Mutations in a minibinder designed against tRNA-specific adenosine deaminase

The target was tRNA-specific adenosine deaminase, with the sequence: MNGSERQRWMQILLERAREVGQSGEIPISAVILDADGRCIGHGRNRREHHNDPLGHAELVALRQASVLQGDWRFNSCTLLVTLEPCPMCAGALIQARMGTVIFAAHDPKRGALGGTINLAAHQSAHHRMTVIGGVLEREARLLLEDWFRRRRRGSR

The starting design was a 92-residue minibinder: ETDKFFKKLEKRIKKRNPNAKEAQKLYKKLKAIVKKLKTKKEYEKFAKFLEKILDENILEYDPDPDDVNSDELLMLRVMYNVRKFLKKKAKQ

All structures and binding outcomes described here were computed predictions, and none was measured experimentally.

The site on the target combined a strand carrying I40, H42 and R44, a nearby hydrophobic patch around W9 and C39, and a helix exposing R63, Q64, V67 and L68. Its loops supplied further charges, including D34, D36, R38 and R46. The binder met this surface mainly through its third and fourth helices and the loop connecting them. Each mutant of the binder was made from, and compared with, the best design so far, called the reference, and its mutations were retained only if it became the new reference.

1. E51->D shortened a third-helix side chain that lay against target R38 and formed a salt bridge with it. Predicted binding was weaker. The aspartate preserved both interactions and added a backbone hydrogen bond to the same arginine, so the contacts did not explain the decline.

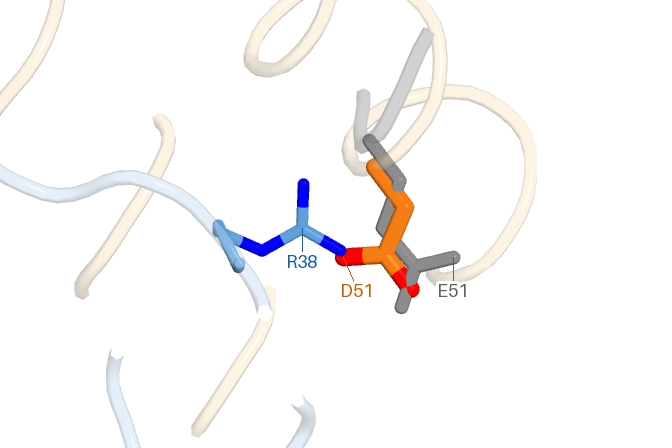
E51->D beside target R38, with the old side chain in gray, the new one in orange and the target residue in blue. The close-ups each come from a single predicted structure, whose polar contacts are dashed; the text follows the consensus of the predictions, so the two can differ.

2. D64->S and V68->E altered the connecting loop, where D64 had no lasting target contact and V68 rested on target R63 and V67. The mutant was predicted to bind more weakly. S64 grazed target R46 and H50, while E68 formed a salt bridge with target R63 but gave up the valine's packing. Binder I58 also lost its backbone hydrogen bond to target H42. These losses may have outweighed the new charge pair, although the two mutations were not separated.

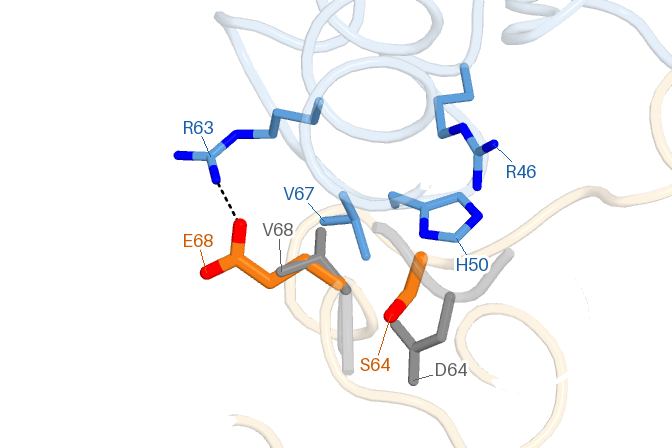
V68->E and D64->S with target R46, H50, R63 and V67.

3. I58->L changed a third-helix residue that touched target C39, I40 and L68 and made a backbone hydrogen bond to target H42. The result was weaker predicted binding. Leucine still reached target C39 and L68, but both the contact with target I40 and the hydrogen bond were gone. Isoleucine branches closer to the backbone, and that shape probably seated this segment better against the target strand.

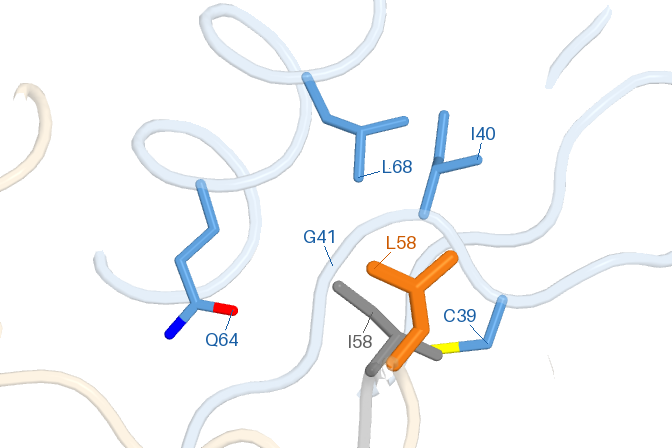
I58->L among target C39, I40, G41, Q64 and L68.

4. A32->S, at a second-helix position without regular target contact, was paired with V68->E, at the valine lying on target R63 and V67. Modelled binding weakened. S32 remained out of contact, and E68 again traded packing for a salt bridge to target R63. Binder I58 and Y61 both lost their backbone hydrogen bonds to target H42. The resemblance to mutant 2 suggested that, in this reference, the glutamate disturbed the neighbouring strand contacts.

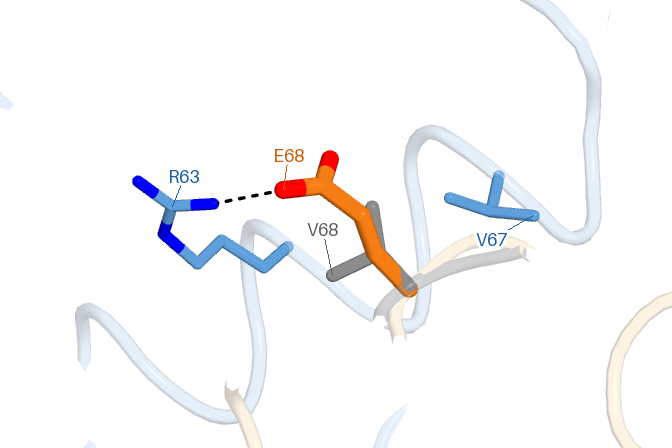
V68->E next to target R63 and V67.

5. V68->E and L73->N replaced two hydrophobic residues on the target helix, the valine touching target R63 and V67 and the leucine target Q64 and V67. Predicted binding was much weaker. The binder could not be placed reliably, so no new contacts could be assigned. Losing both nonpolar side chains may have removed more support than this particular interface could spare.

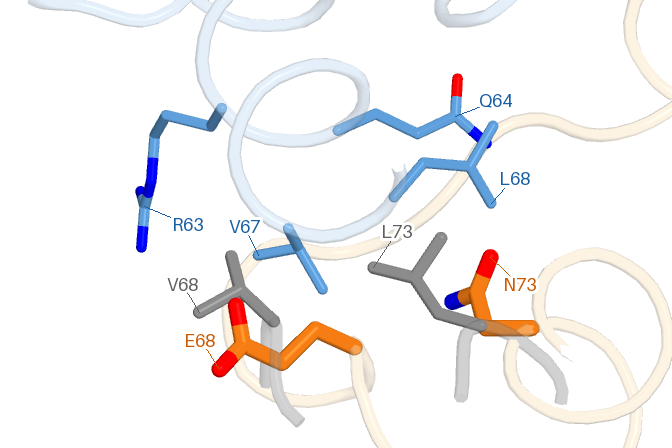
V68->E and L73->N with target R63, Q64, V67 and L68.

6. R16->Y, I58->L, L59->G and Y80->M were introduced together. Binder R16 had touched target V67, and binder I58 target C39, I40, H42 and L68. Binder L59 had sat among target W9, R16, C39 and H42, while Y80 had hydrogen-bonded to target D34 and lain against target I40, L68 and Q69. The prediction was for far weaker binding, and no dependable binding arrangement emerged. Glycine would have left the hydrophobic patch uncovered, a plausible contributor, but I58->L had already been unfavorable alone.

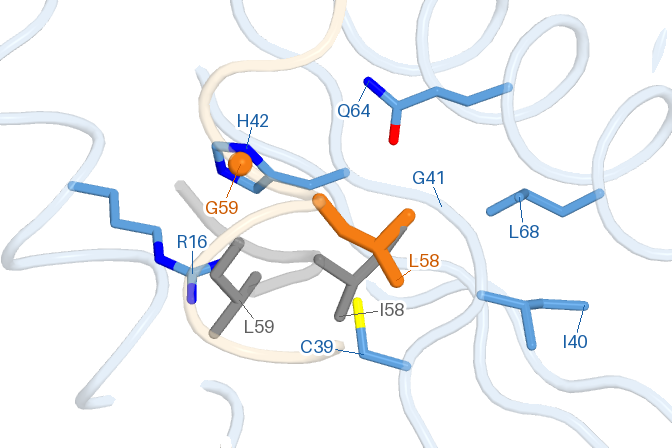
I58->L and L59->G with target residues including R16, C39, I40, H42 and L68.

7. This mutant combined P65->L, L73->D, R77->M and R83->Y. The proline had contacted target H50 and R63, and the leucine target Q64 and V67. Binder R77 had touched target L68 and hydrogen-bonded to the backbone of target V67, while R83 had formed salt bridges with target D34 and D36. Binding was predicted to be weaker. L65 settled against target V60 and R63, M77 against target V67 and L68, and Y83 against target R38, but D73 only brushed target L68. The lost leucine packing and salt bridges may have cost more than these contacts returned.

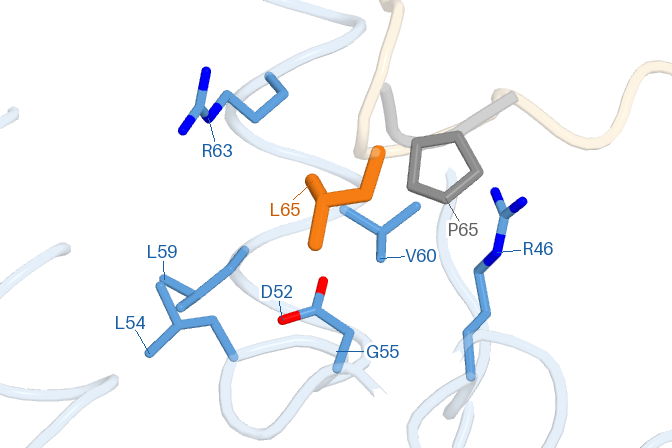
P65->L with target residues including R46, G55, V60 and R63.

8. L59->F enlarged the residue lying among target W9, R16, C39 and H42, and R77->M replaced the arginine that contacted target V67 and L68. Predicted binding was stronger, and the mutant became the reference. F59 kept the leucine's packing partners and also reached target V31. M77 lay across target V67 and L68, while binder R12 took over hydrogen bonding to the backbone of target V67. Fuller coverage of nonpolar surface was a likely reason, though neither mutation could be credited alone.

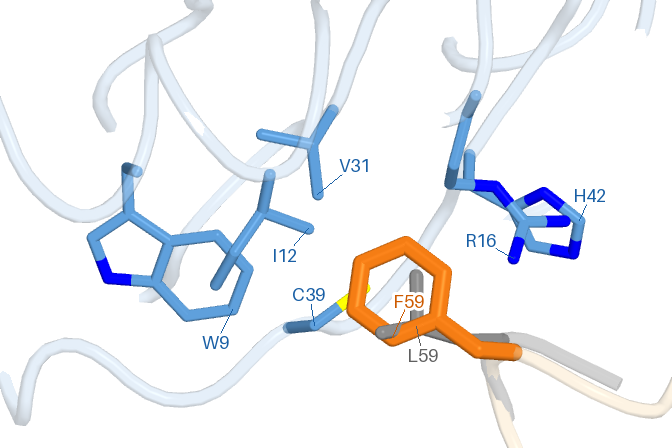
L59->F among target W9, I12, R16, V31, C39 and H42.

9. D64->S and D66->S removed two negative charges from the loop. In the reference, D64 made glancing contact with target H50 and D66 had no persistent partner. The pair gave stronger predicted binding and was carried forward. The serines only skimmed target H50 and R63, respectively, but binder P65 gained contact with target G55, and binder L73 with target Q64. The benefit may have been indirect, perhaps through reduced repulsion within the acidic loop.

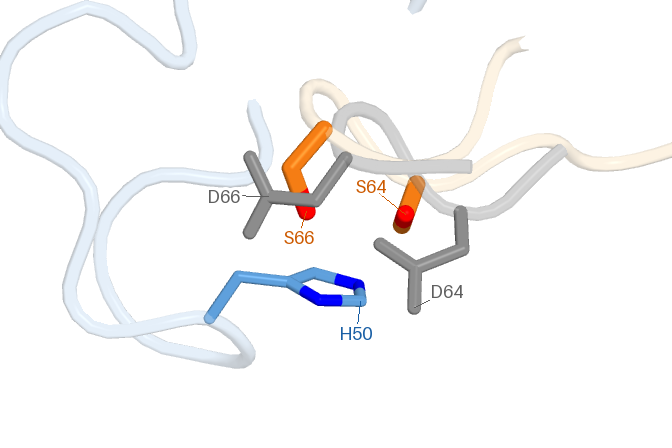
D64->S and D66->S near target H50.

10. L54->Y changed a third-helix residue that had made no consistent contact with the target. Modelled binding strengthened, making this the new reference. The tyrosine lay against target R38 and L68 and hydrogen-bonded to the backbone of target C39. Its longer, polar-tipped side chain apparently spanned a gap that leucine could not, bringing another position into the interface.

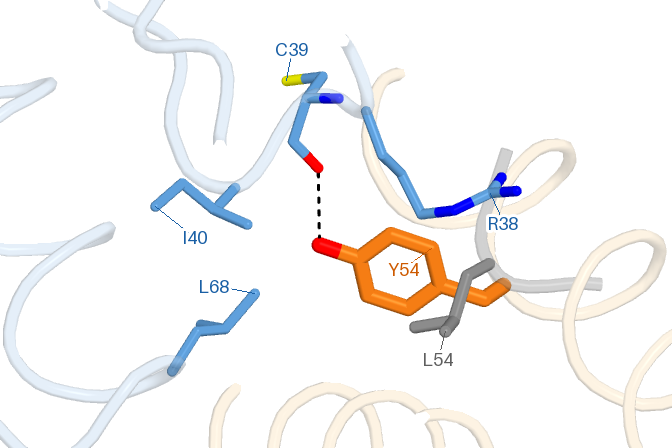
L54->Y with target R38, C39, I40 and L68.

11. K14->E reversed the charge of a first-helix residue that lay away from the target. Predicted binding was essentially unchanged, and the reference was kept. The glutamate found no partner on the target either, consistent with a position where charge mattered little.

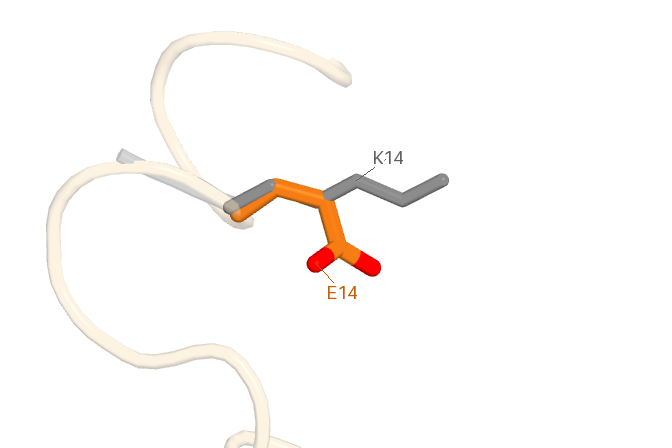
K14->E, with no target residue near enough to be drawn.

12. R12->K and R16->E also altered the first helix. Binder R12 had hydrogen-bonded to the backbone of target V67 and L68, and binder R16 had leaned on target V67. Much weaker binding was predicted. K12 scarcely reached target V67 and G70, E16 made no stable contact, and binder M77 lost its packing against target V67. Arginine can donate several hydrogen bonds to the free carbonyls at a helix end, where a negative charge is generally unfavorable, so either mutation could have contributed.

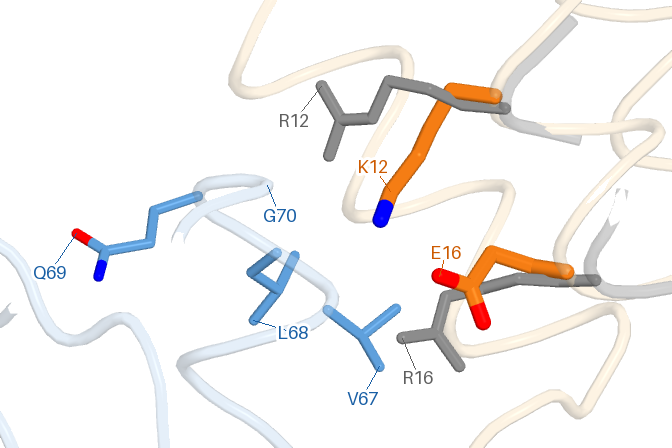
R12->K and R16->E near target V67, L68, Q69 and G70.

13. E51->Q, Y54->H, D62->A and L73->G came together. Binder E51 had formed a salt bridge with target R38, as had D62 with target R44 and R46. The tyrosine had contacted target R38, C39 and L68, and the leucine target V67 and L68. Predicted binding became far weaker. Q51 still lay against target R38 and H54 kept the hydrogen bond to target C39, but A62 hardly met target R46 and G73 lost contact. The combined loss of charge pairing and hydrophobic packing was the probable cause.

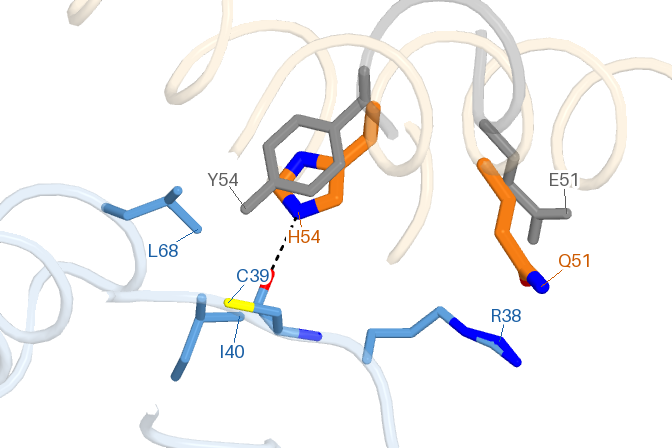
Y54->H and E51->Q with target R38, C39, I40 and L68.

14. Y54->H was then made alone, replacing the tyrosine that touched target R38 and L68 and bonded to the backbone of target C39. Predicted binding stayed about the same, and the reference retained tyrosine. Histidine lost the contact with target L68 but preserved the other two, which suggested that a smaller polar ring could serve. The large decline in mutant 13 therefore probably depended on its other mutations.

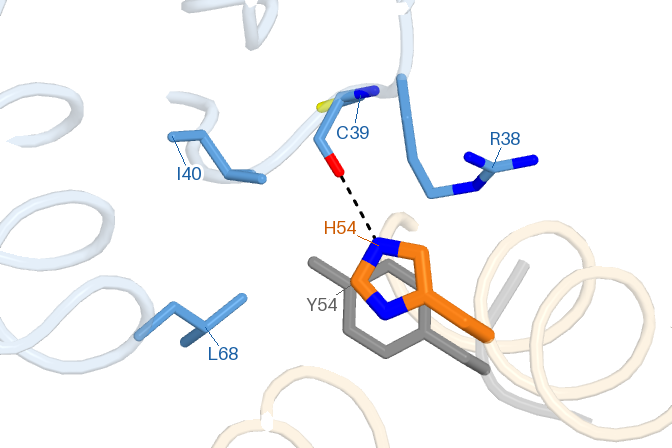
Y54->H beside target R38, C39, I40 and L68.

15. K14->E, N57->I, V68->E and L73->N were combined. Neither K14 nor N57 had engaged the target, whereas V68 had rested on target R63 and V67, and L73 on target V67 and L68. The mutant was predicted to bind more strongly, and all four mutations entered the reference. E14 and I57 stayed out of contact. E68 formed a salt bridge with target R63 while still touching target V67, and N73 hydrogen-bonded to target Q64. These last two mutations had been very unfavorable in mutant 5. The changes retained since then may have steadied the binder enough for polar contacts to pay off, although an indirect contribution from the accompanying mutations, particularly N57->I, could not be excluded.

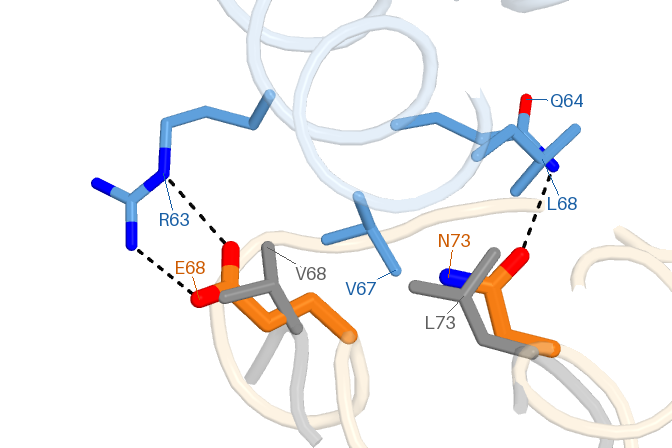
L73->N and V68->E with target R63, Q64, V67 and L68.

16. Y54->V put a short, branched side chain in place of the ring that contacted target R38, C39 and L68. Computed binding weakened sharply. Valine made no sustained target contact, and binder I58 and Y61 lost their backbone hydrogen bonds to target H42. Taken with the leucine and histidine variants, this suggested that the position needed a ring able both to lie against target R38 and to hydrogen-bond to target C39.

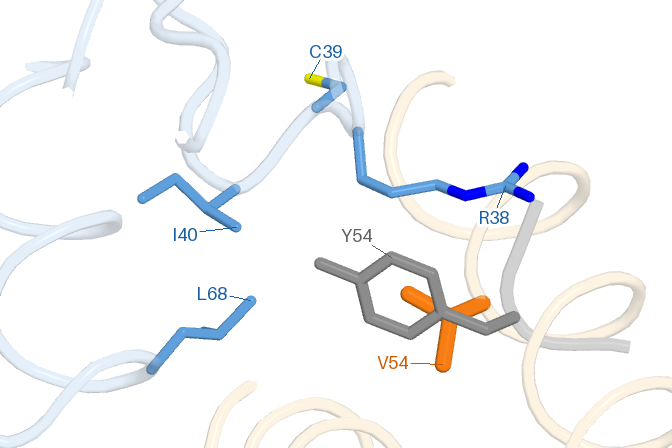
Y54->V with target R38, C39, I40 and L68.

17. This mutant carried E51->F, D62->F, P65->E and R83->Y. Salt bridges had linked binder E51 to target R38, binder D62 to target R44 and R46, and binder R83 to target D34, while P65 had lightly touched target V60. Predicted binding was weaker than for the reference. F51 and Y83 both lay against target R38, with the tyrosine also hydrogen-bonding to it. F62 met target Q64, and E65 only grazed target H49 and H50. Binder D55 lost its salt bridge to target R38 as well, and the aromatic contacts seemingly did not make up for the missing charge pairs.

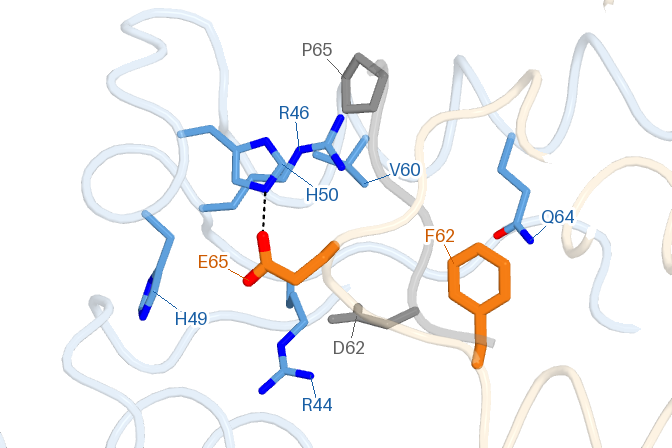
D62->F and P65->E with target R44, R46, H49, H50, V60 and Q64.

18. M77->E introduced a charge where methionine had covered target V67 and L68. The outcome was much weaker predicted binding. Glutamate made only marginal contact with these residues, and binder R12 lost its hydrogen bonds to their backbone. A carboxylate was probably ill suited to their nonpolar side chains and carbonyls, which methionine and the original arginine could each complement in part.

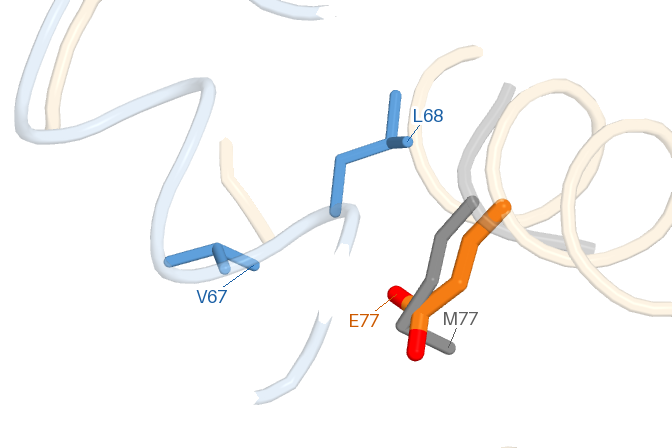
M77->E beside target V67 and L68.

The best design overall was mutant 15, whose predicted binding was far stronger than that of the starting design and whose interface was modelled with confidence. It carried K14->E, L54->Y, N57->I, L59->F, D64->S, D66->S, V68->E, L73->N and R77->M.

Its sequence was: ETDKFFKKLEKRIEKRNPNAKEAQKLYKKLKAIVKKLKTKKEYEKFAKFLEKIYDEIIFEYDPSPSDENSDENLMLMVMYNVRKFLKKKAKQ

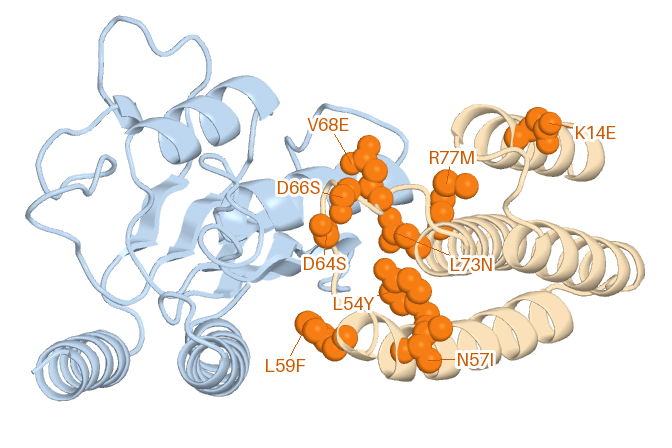
The whole final complex, with the target in pale blue, the binder in pale orange and the side chains that differ from the start as orange spheres.

The predictions favored a binder anchored by its third helix. This meant a hydrogen-bonding ring, tyrosine or histidine, at position 54, isoleucine rather than leucine at 58, and a large hydrophobic residue such as phenylalanine at 59, facing target W9, V31 and C39. Binder I58 and Y61 added backbone hydrogen bonds to target H42. Around target V67 and L68, the favored arrangement was methionine at binder position 77 with arginines at 12 and 16. Complementary charges surrounded these contacts, with acidic binder residues at 51, 55 and 62 facing target R38, R44 and R46, and binder R83 facing target D34. Serines at binder positions 64 and 66 were preferred, as a pair, to aspartates.

The predictions disfavored an aliphatic residue at binder position 54, a shorter acid at 51 and glutamate at 77, along with combinations that removed the first-helix arginines, stripped the side chain from 59 or 73, or exchanged salt bridges for aromatic packing. Glutamate at 68 and asparagine at 73 were favored only in company with other mutations, after the interface had gained packing elsewhere.